# Editing a nanobody against a ribonuclease P protein

The surface covered by the binder lay on the ribonuclease P protein component from Bacteroidota, where a helix near the C-terminus met a few strands and their neighbouring loops. It mixed aromatic and aliphatic side chains with charged ones, most of them basic. All structures were generated by a model and all effects on binding were predicted from them, with nothing measured.

Target sequence: MQLSQRFRKNERLCSRYLIEKLFKEGSSFLVFPIRVTYFQIEGREIARLKSPLQVMFSVSKKRFKKSVQRNRIKRLMRECWRINKSPLTEKINKHEKHIIISLVFIGESIPDFALLNTKIISIIKRLNHLIIGNNTHLPNEK

Starting nanobody (VHH), 114 residues: QVQLVESGGGLVQAGGSLRLSCAASGSPIRLQDIGWYRQAPGKQRELVAAIEFDGELAYADSVKGRFTLSRDNAKNTVYLQMNSLKPEDTAVYYCNVLGYRDYWGQGTQVTVSS

The two are predicted to dock like this:
Amino acid sequence: MQLSQRFRKNERLCSRYLIEKLFKEGSSFLVFPIRVTYFQIEGREIARLKSPLQVMFSVSKKRFKKSVQRNRIKRLMRECWRINKSPLTEKINKHEKHIIISLVFIGESIPDFALLNTKIISIIKRLNHLIIGNNTHLPNEK
Amino acid sequence: QVQLVESGGGLVQAGGSLRLSCAASGSPIRLQDIGWYRQAPGKQRELVAAIEFDGELAYADSVKGRFTLSRDNAKNTVYLQMNSLKPEDTAVYYCNVLGYRDYWGQGTQVTVSS
Repeated sequence: MQLSQRFRKNERLCSRYLIEKLFKEGSSFLVFPIRVTYFQIEGREIARLKSPLQVMFSVSKKRFKKSVQRNRIKRLMRECWRINKSPLTEKINKHEKHIIISLVFIGESIPDFALLNTKIISIIKRLNHLIIGNNTHLPNEK
Repeated sequence: QVQLVESGGGLVQAGGSLRLSCAASGSPIRLQDIGWYRQAPGKQRELVAAIEFDGELAYADSVKGRFTLSRDNAKNTVYLQMNSLKPEDTAVYYCNVLGYRDYWGQGTQVTVSS
């Protein structure tokens, strides 16, 4: 395991204040079966972050009533995130950005690793595109 | 969470054209992967065209060259331009986030007469 692929405690979004801010002010999109909400932290609020990027993982209790199932899915999402996050974390650090993210699984069944990994890769590519912002207004996009 | 409403359907002669609209509210359309689907009576709903958040487009073989997707981020809307319409294009058309099956709008009816 490369050191850049570790997922450490300070990368977990746990602050009640920041979580509330994320869902109140963040932007969201869906890469089914994962709903993503993200928000760029700026100004004085940066001091609230223990890492330039913090992520929380969640699973709908409505669809998975057993905590063992929910914990399994969270663990899968976290592992897929851990092994694929480096391109995003590198760009965030290079451009001195500070981002909070929520990944919520809303699928109907426990996904296999390969499918979930593909979806997490897609999410990371999208976040990298959206957060850095150099293609937010593509020349031919109207 | 994004909400999507379809419009622009109607009755048209074979060979004609229609432009469908997928208007988004609650979240910017530019963040979403959007697909147009259609469902003819007695058939399963099928994906006919998709536009990804980065502008990448995909079309079903049955509509390639005749249907064109576009997106207007200022109006928060995705359009499906349907040209050279055939009777087999008759269906209720829906837009949705790609792969999301828990919700469908009312759709918009397209009827192509011969």

Residues are numbered sequentially along each chain, without an antibody numbering scheme, and every edit is to the binder. Each mutant was built on and compared with the reference, the best design up to that point. The first reference was the starting nanobody, which could not be placed reliably on the target.

## R30M/E56N

R30M in CDR1 with E56N in CDR2 was predicted to improve binding greatly. A defined complex emerged, with the binder's M30 resting against H129 on the target helix and N56 making no consistent contact. Replacing arginine with a neutral, flexible side chain may have eased the approach to a helix bearing K125 and R126, although the effects of the two edits could not be separated. This mutant became the reference.

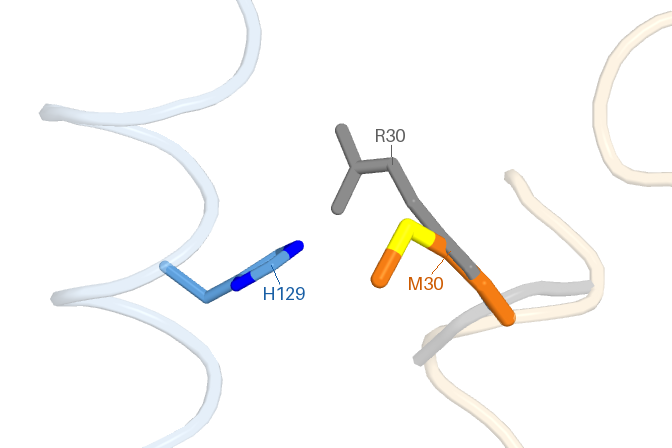
R30M beside target H129, with the old side chain in gray, the new one in orange and the target in blue. Here and below, any dashes link polar atoms that lie close in one sampled model; the discussion ignores those that don't recur across predictions.

## L31Y/A58N

Combining L31Y in CDR1 with A58N in CDR2 was predicted to impair binding severely. In the reference, the binder's L31 lay against target F29 and L130 and had a backbone hydrogen bond to R126, while A58 had no lasting contact. The mutant had no dependable pose, so it was unclear whether the bulkier tyrosine or the polar asparagine was responsible. It was discarded.

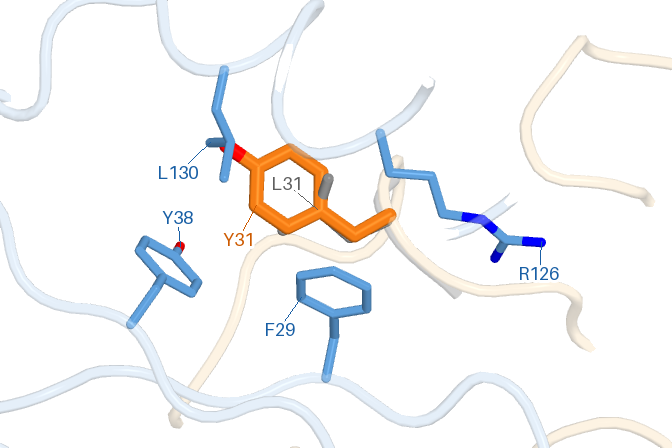
L31Y with target F29, Y38, R126 and L130.

## I29V/L31Y/E52D

I29V and L31Y in CDR1, together with E52D in CDR2, were predicted to improve binding. The pose shifted. Y31 kept the leucine's contacts with target F29, L130 and R126, and added both packing and a hydrogen bond to H129. Tyrosine plausibly suited this spot because it offered a ring to the hydrophobic residues along with a polar group. Binder positions 29 and 52 made no regular contact before or after, though they may have shaped the loops.

All three edits entered the reference. Tyrosine was evidently acceptable at position 31, so the preceding loss may have come from A58N, or from lacking the two accompanying edits.

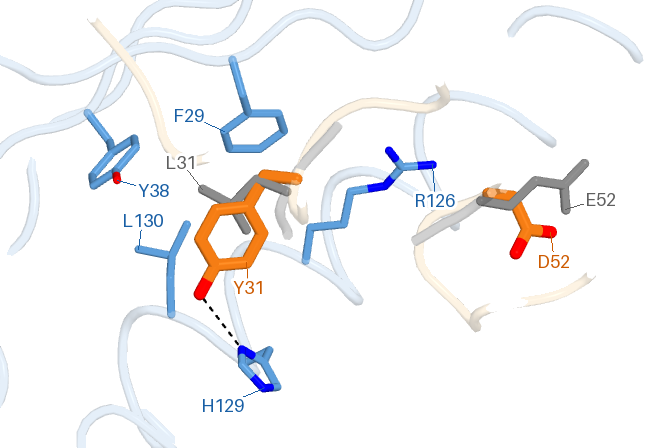
L31Y and E52D with target F29, Y38, R126, H129 and L130.

## Y31F/I51E/Y100S

A large impairment of binding was predicted for Y31F/I51E/Y100S, which spanned all three CDRs. Phenylalanine lacked the hydroxyl that may have bonded to target H129. Serine removed the CDR3 ring that had lain on target L30, F32 and I106. I51 had no persistent target contact, but a charge there could have disturbed the nanobody's own packing. Any of these might explain why the pose became uncertain, and the reference stood.

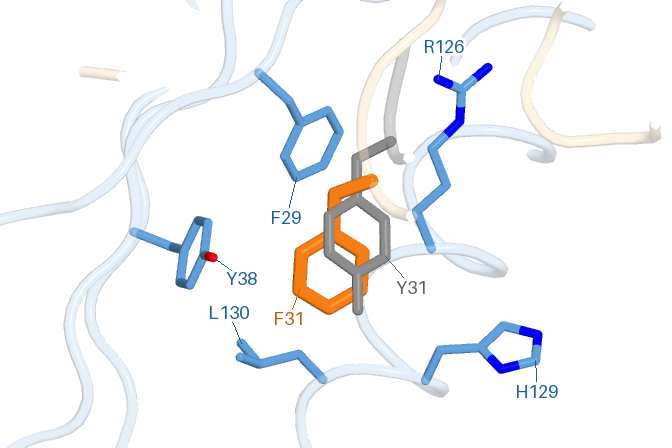
Y31F with target F29, Y38, R126, H129 and L130.

## F53G/Y100R/D102N

F53G in CDR2, with Y100R and D102N in CDR3, was also predicted to impair binding sharply. The binder's F53 had covered target K125, R126 and H129, and Y100 had occupied the hydrophobic patch around target L30. D102 had formed a salt bridge with target R63, despite sitting near the like-charged E108. The mutant gave up two rings and made CDR3 more positive near a target arginine. No reliable complex remained to apportion the blame, and the edits were dropped.

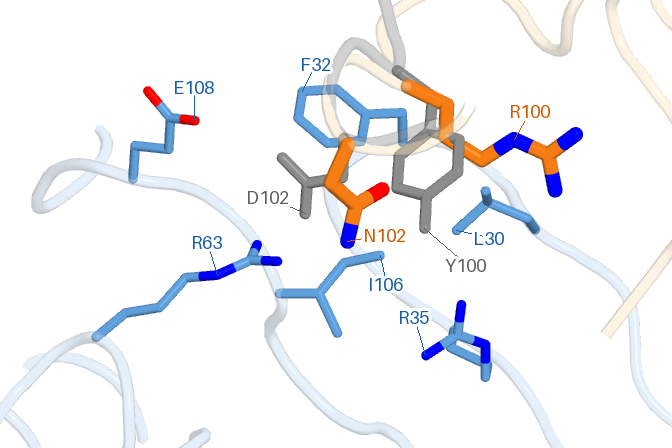
Y100R and D102N with target L30, F32, R35, R63, I106 and E108.

## D33L/D102I

Predicted binding was heavily impaired by D33L in CDR1 plus D102I in CDR3, and the mutant could not be placed with confidence. The binder's D33 had paired with target R126, and D102 with target R63. Hydrophobic replacements could form neither salt bridge, which suggested that at least one of these charge pairs mattered. Both aspartates stayed.

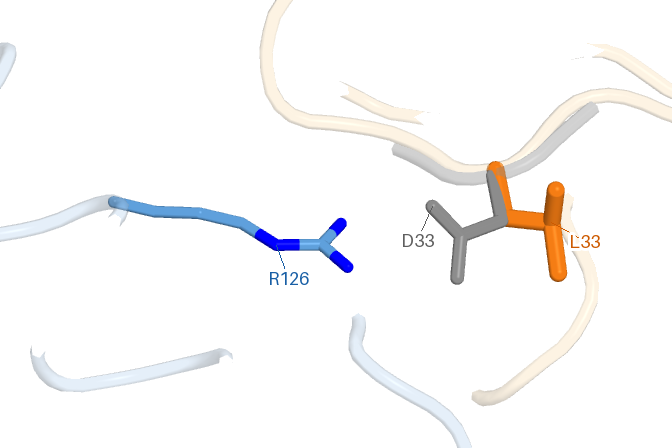
D33L beside target R126.

## V97P

The single CDR3 edit V97P was predicted to improve binding. Proline packed against target L30, as valine had, but the pose moved. The binder's V2 gained a backbone hydrogen bond to target S28 and its Q32 came to rest on target L30, while Y100 lost its packing with target F32. Proline restricts the backbone, so it may have set CDR3 in a shape that seated the neighbouring segments better on the target strand. This mutant became the reference.

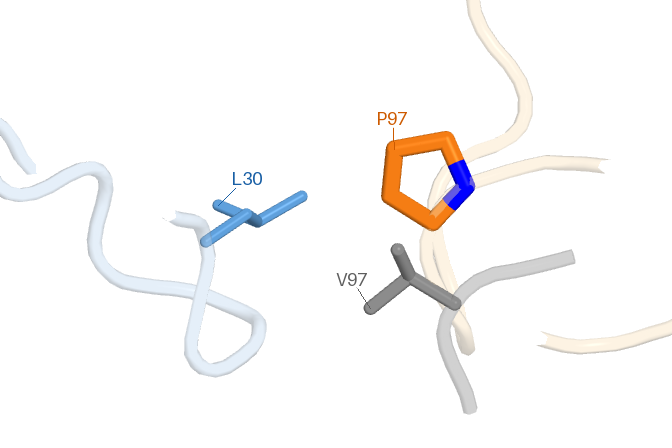
V97P beside target L30.

## F53S

On its own, F53S in CDR2 was predicted to impair binding greatly, leaving no well-defined pose. The phenylalanine had lain across target K125, R126 and H129. An aromatic face can pack against a histidine ring and the long stems of basic side chains, and serine was probably too small and polar to substitute. This loss could be assigned to one position, and F53 was kept.

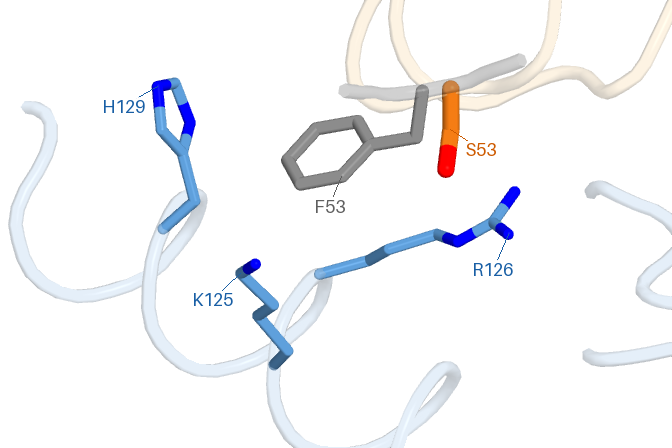
F53S with target K125, R126 and H129.

## L98P

L98P in CDR3 was predicted to leave binding essentially unchanged. Leucine and proline both only grazed target F32. Elsewhere, the binder's Y31 gained a hydrogen bond to the backbone of target L130 and Y100 regained target F32, while Q1 lost its backbone hydrogen bond to target S28. These changes may have offset one another, and the reference retained L98.

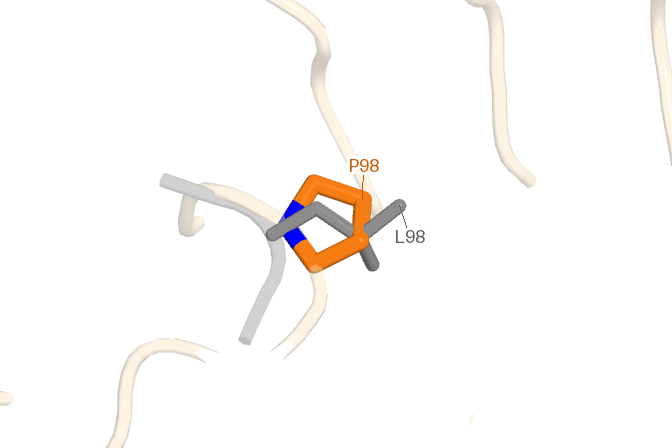
L98P, with no target residue near enough to be drawn.

## L98A

At the same position, L98A was predicted to impair binding substantially. Alanine lost the marginal contact with target F32, and the pose shifted. The binder's Y100 regained F32, but Q1 lost its bond to target S28 and Y31 no longer packed against target R126. These contacts hardly explained so large a loss. Leucine and proline may each have supported the loop in a way alanine could not. The edit was rejected.

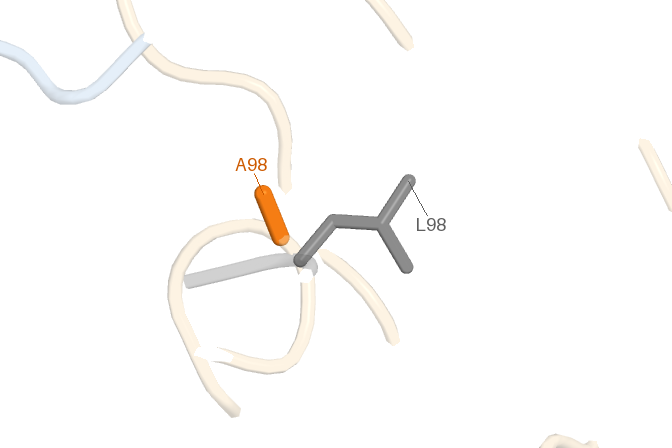
L98A, with no target residue close enough to appear.

## D102E

No appreciable change in binding was predicted for D102E in CDR3. The longer glutamate kept the salt bridge with target R63, reached K62 as well, and was no longer close to E108. The seemingly better charge pairing brought no benefit, perhaps because exposed salt bridges compete with water and a longer side chain costs more to immobilize. D102 remained.

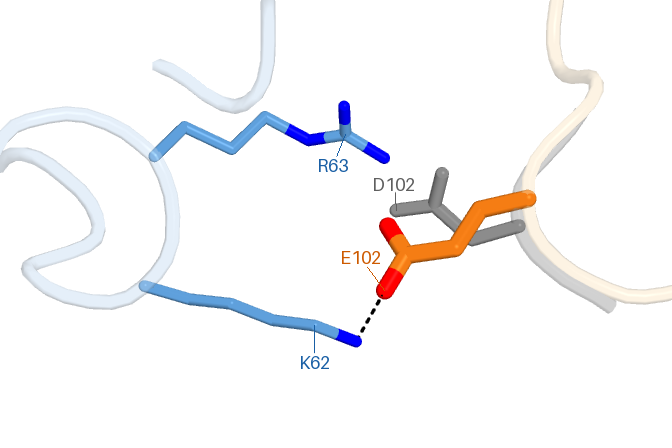
D102E with target K62 and R63.

## G26R/D33L/L98Y

G26R and D33L in CDR1, joined by L98Y in CDR3, were predicted to impair binding severely. The binder's G26 had only brushed target S27 and N140, and L98 had brushed target F32, so large replacements may have lacked room. D33L again removed the partner of target R126. With no trustworthy pose and no edit isolated, the cause stayed open, and the reference was unchanged.

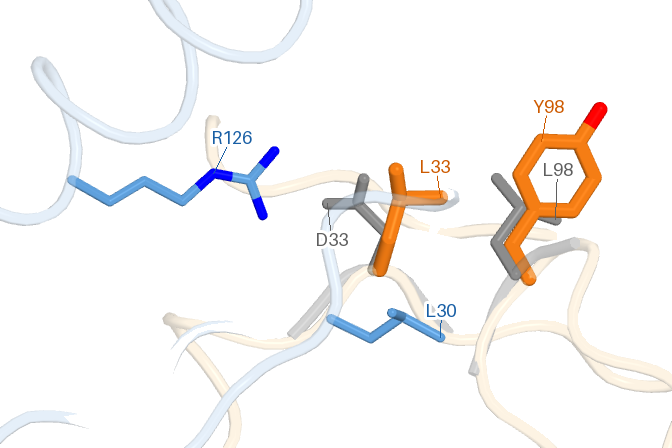
D33L and L98Y with target L30 and R126.

## Y31L/I34L

The CDR1 pair Y31L/I34L carried a large predicted impairment of binding, and its placement was uncertain. Returning to leucine removed the tyrosine that had packed against target F29, R126, H129 and L130 and hydrogen-bonded to H129. Yet leucine had supported a pose in an earlier reference, so I34L, at a position without regular target contact, may have contributed by altering the loop's support. Neither edit was kept.

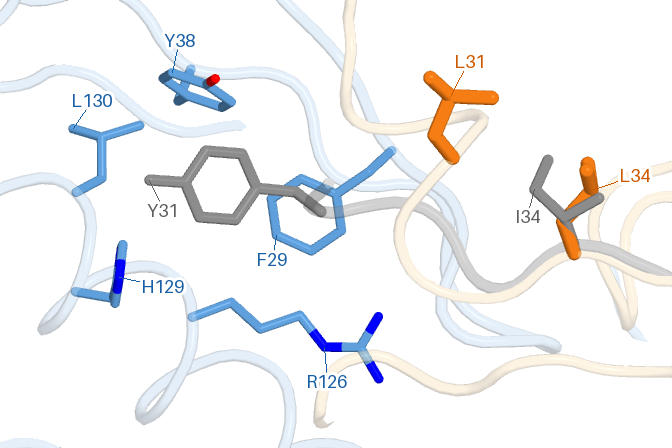
Y31L and I34L with target F29, Y38, R126, H129 and L130.

## Y31Q/F53I/D54I

Y31Q in CDR1 with F53I and D54I in CDR2 was predicted to impair binding strongly, and gave no convincing complex. The edits removed both binder rings from the target helix, along with the salt bridge between D54 and target K125. Glutamine could still make hydrogen bonds and isoleucine was still hydrophobic, but neither offered a broad aromatic face. Their separate costs were unknown, and the mutant was set aside.

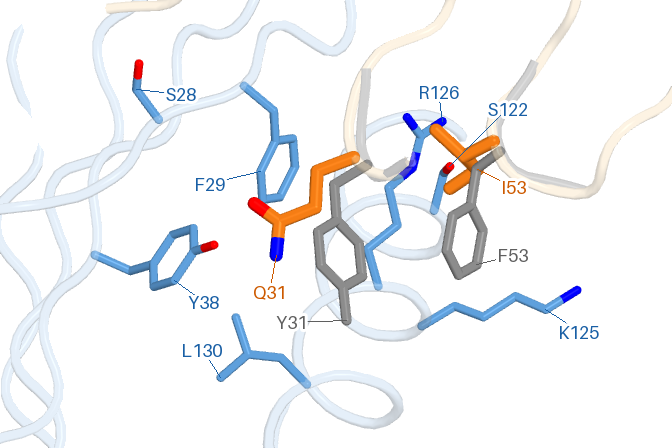
Y31Q and F53I with target S28, F29, Y38, S122, K125, R126 and L130.

## G26Q/Y31W/P97W

For G26Q and Y31W in CDR1 with P97W in CDR3, the prediction was a major impairment of binding, again without a reliable pose. All three side chains grew. Glutamine replaced a glycine at the edge of target S27 and N140, while tryptophans replaced the tyrosine by target F29 and H129 and the proline on target L30. Crowding or altered loop shape were plausible causes, and the reference stood.

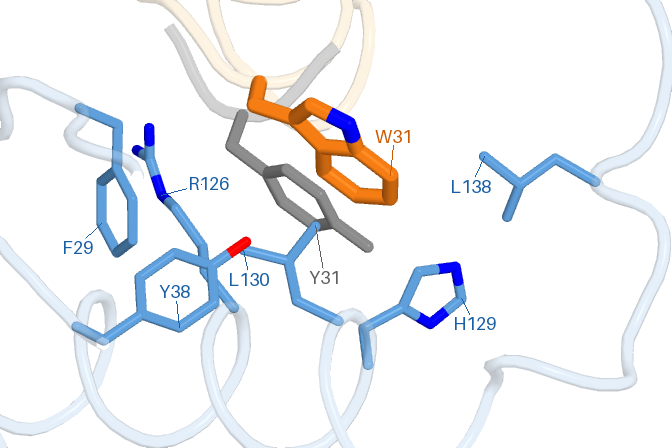
Y31W with target F29, Y38, R126, H129, L130 and L138.

## The resulting design

The best design overall carried I29V/R30M/L31Y/E52D/E56N/V97P. It was predicted to bind far better than the starting nanobody, and its modelled interface was confident.

Final sequence: QVQLVESGGGLVQAGGSLRLSCAASGSPVMYQDIGWYRQAPGKQRELVAAIDFDGNLAYADSVKGRFTLSRDNAKNTVYLQMNSLKPEDTAVYYCNPLGYRDYWGQGTQVTVSS

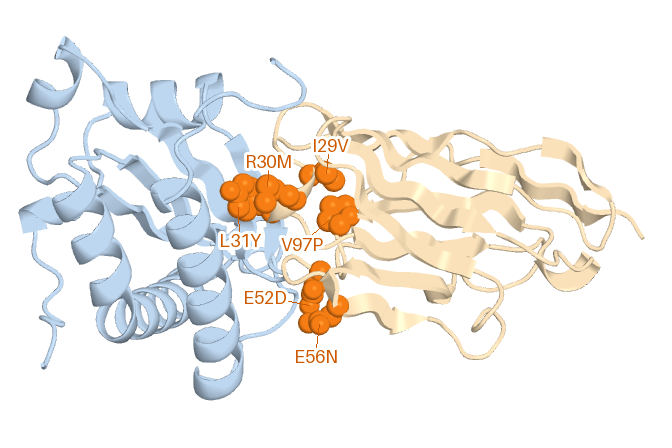
The final complex, with the target in pale blue, the binder in pale orange and the side chains that differ from the start as orange spheres.

## What the predictions favored

On the target helix, the predictions favored aromatic cover: binder Y31 among target F29, R126, H129 and L130, and binder F53 across K125, R126 and H129, with the neutral M30 also against H129. The evidence for F53 was the most direct, since Y31 was only ever changed alongside other residues.

Around target L30, they favored a compact proline at binder position 97, packing from Q32, and the ring of Y100, which also reached target I106. The binder's Q1, V2 and S27 hydrogen-bonded to target S28, and its P28 lay on target L138. Acidic residues met the target's basic ones, with D33 at R126, D54 at K125, and either aspartate or glutamate at position 102 by R63.

The clearest edits to avoid were serine at binder position 53 and alanine at 98, where leucine and proline both served. Removing the acids, replacing Y31 or Y100, and enlarging G26 or P97 were also disfavored in the predictions, though only as parts of combined edits.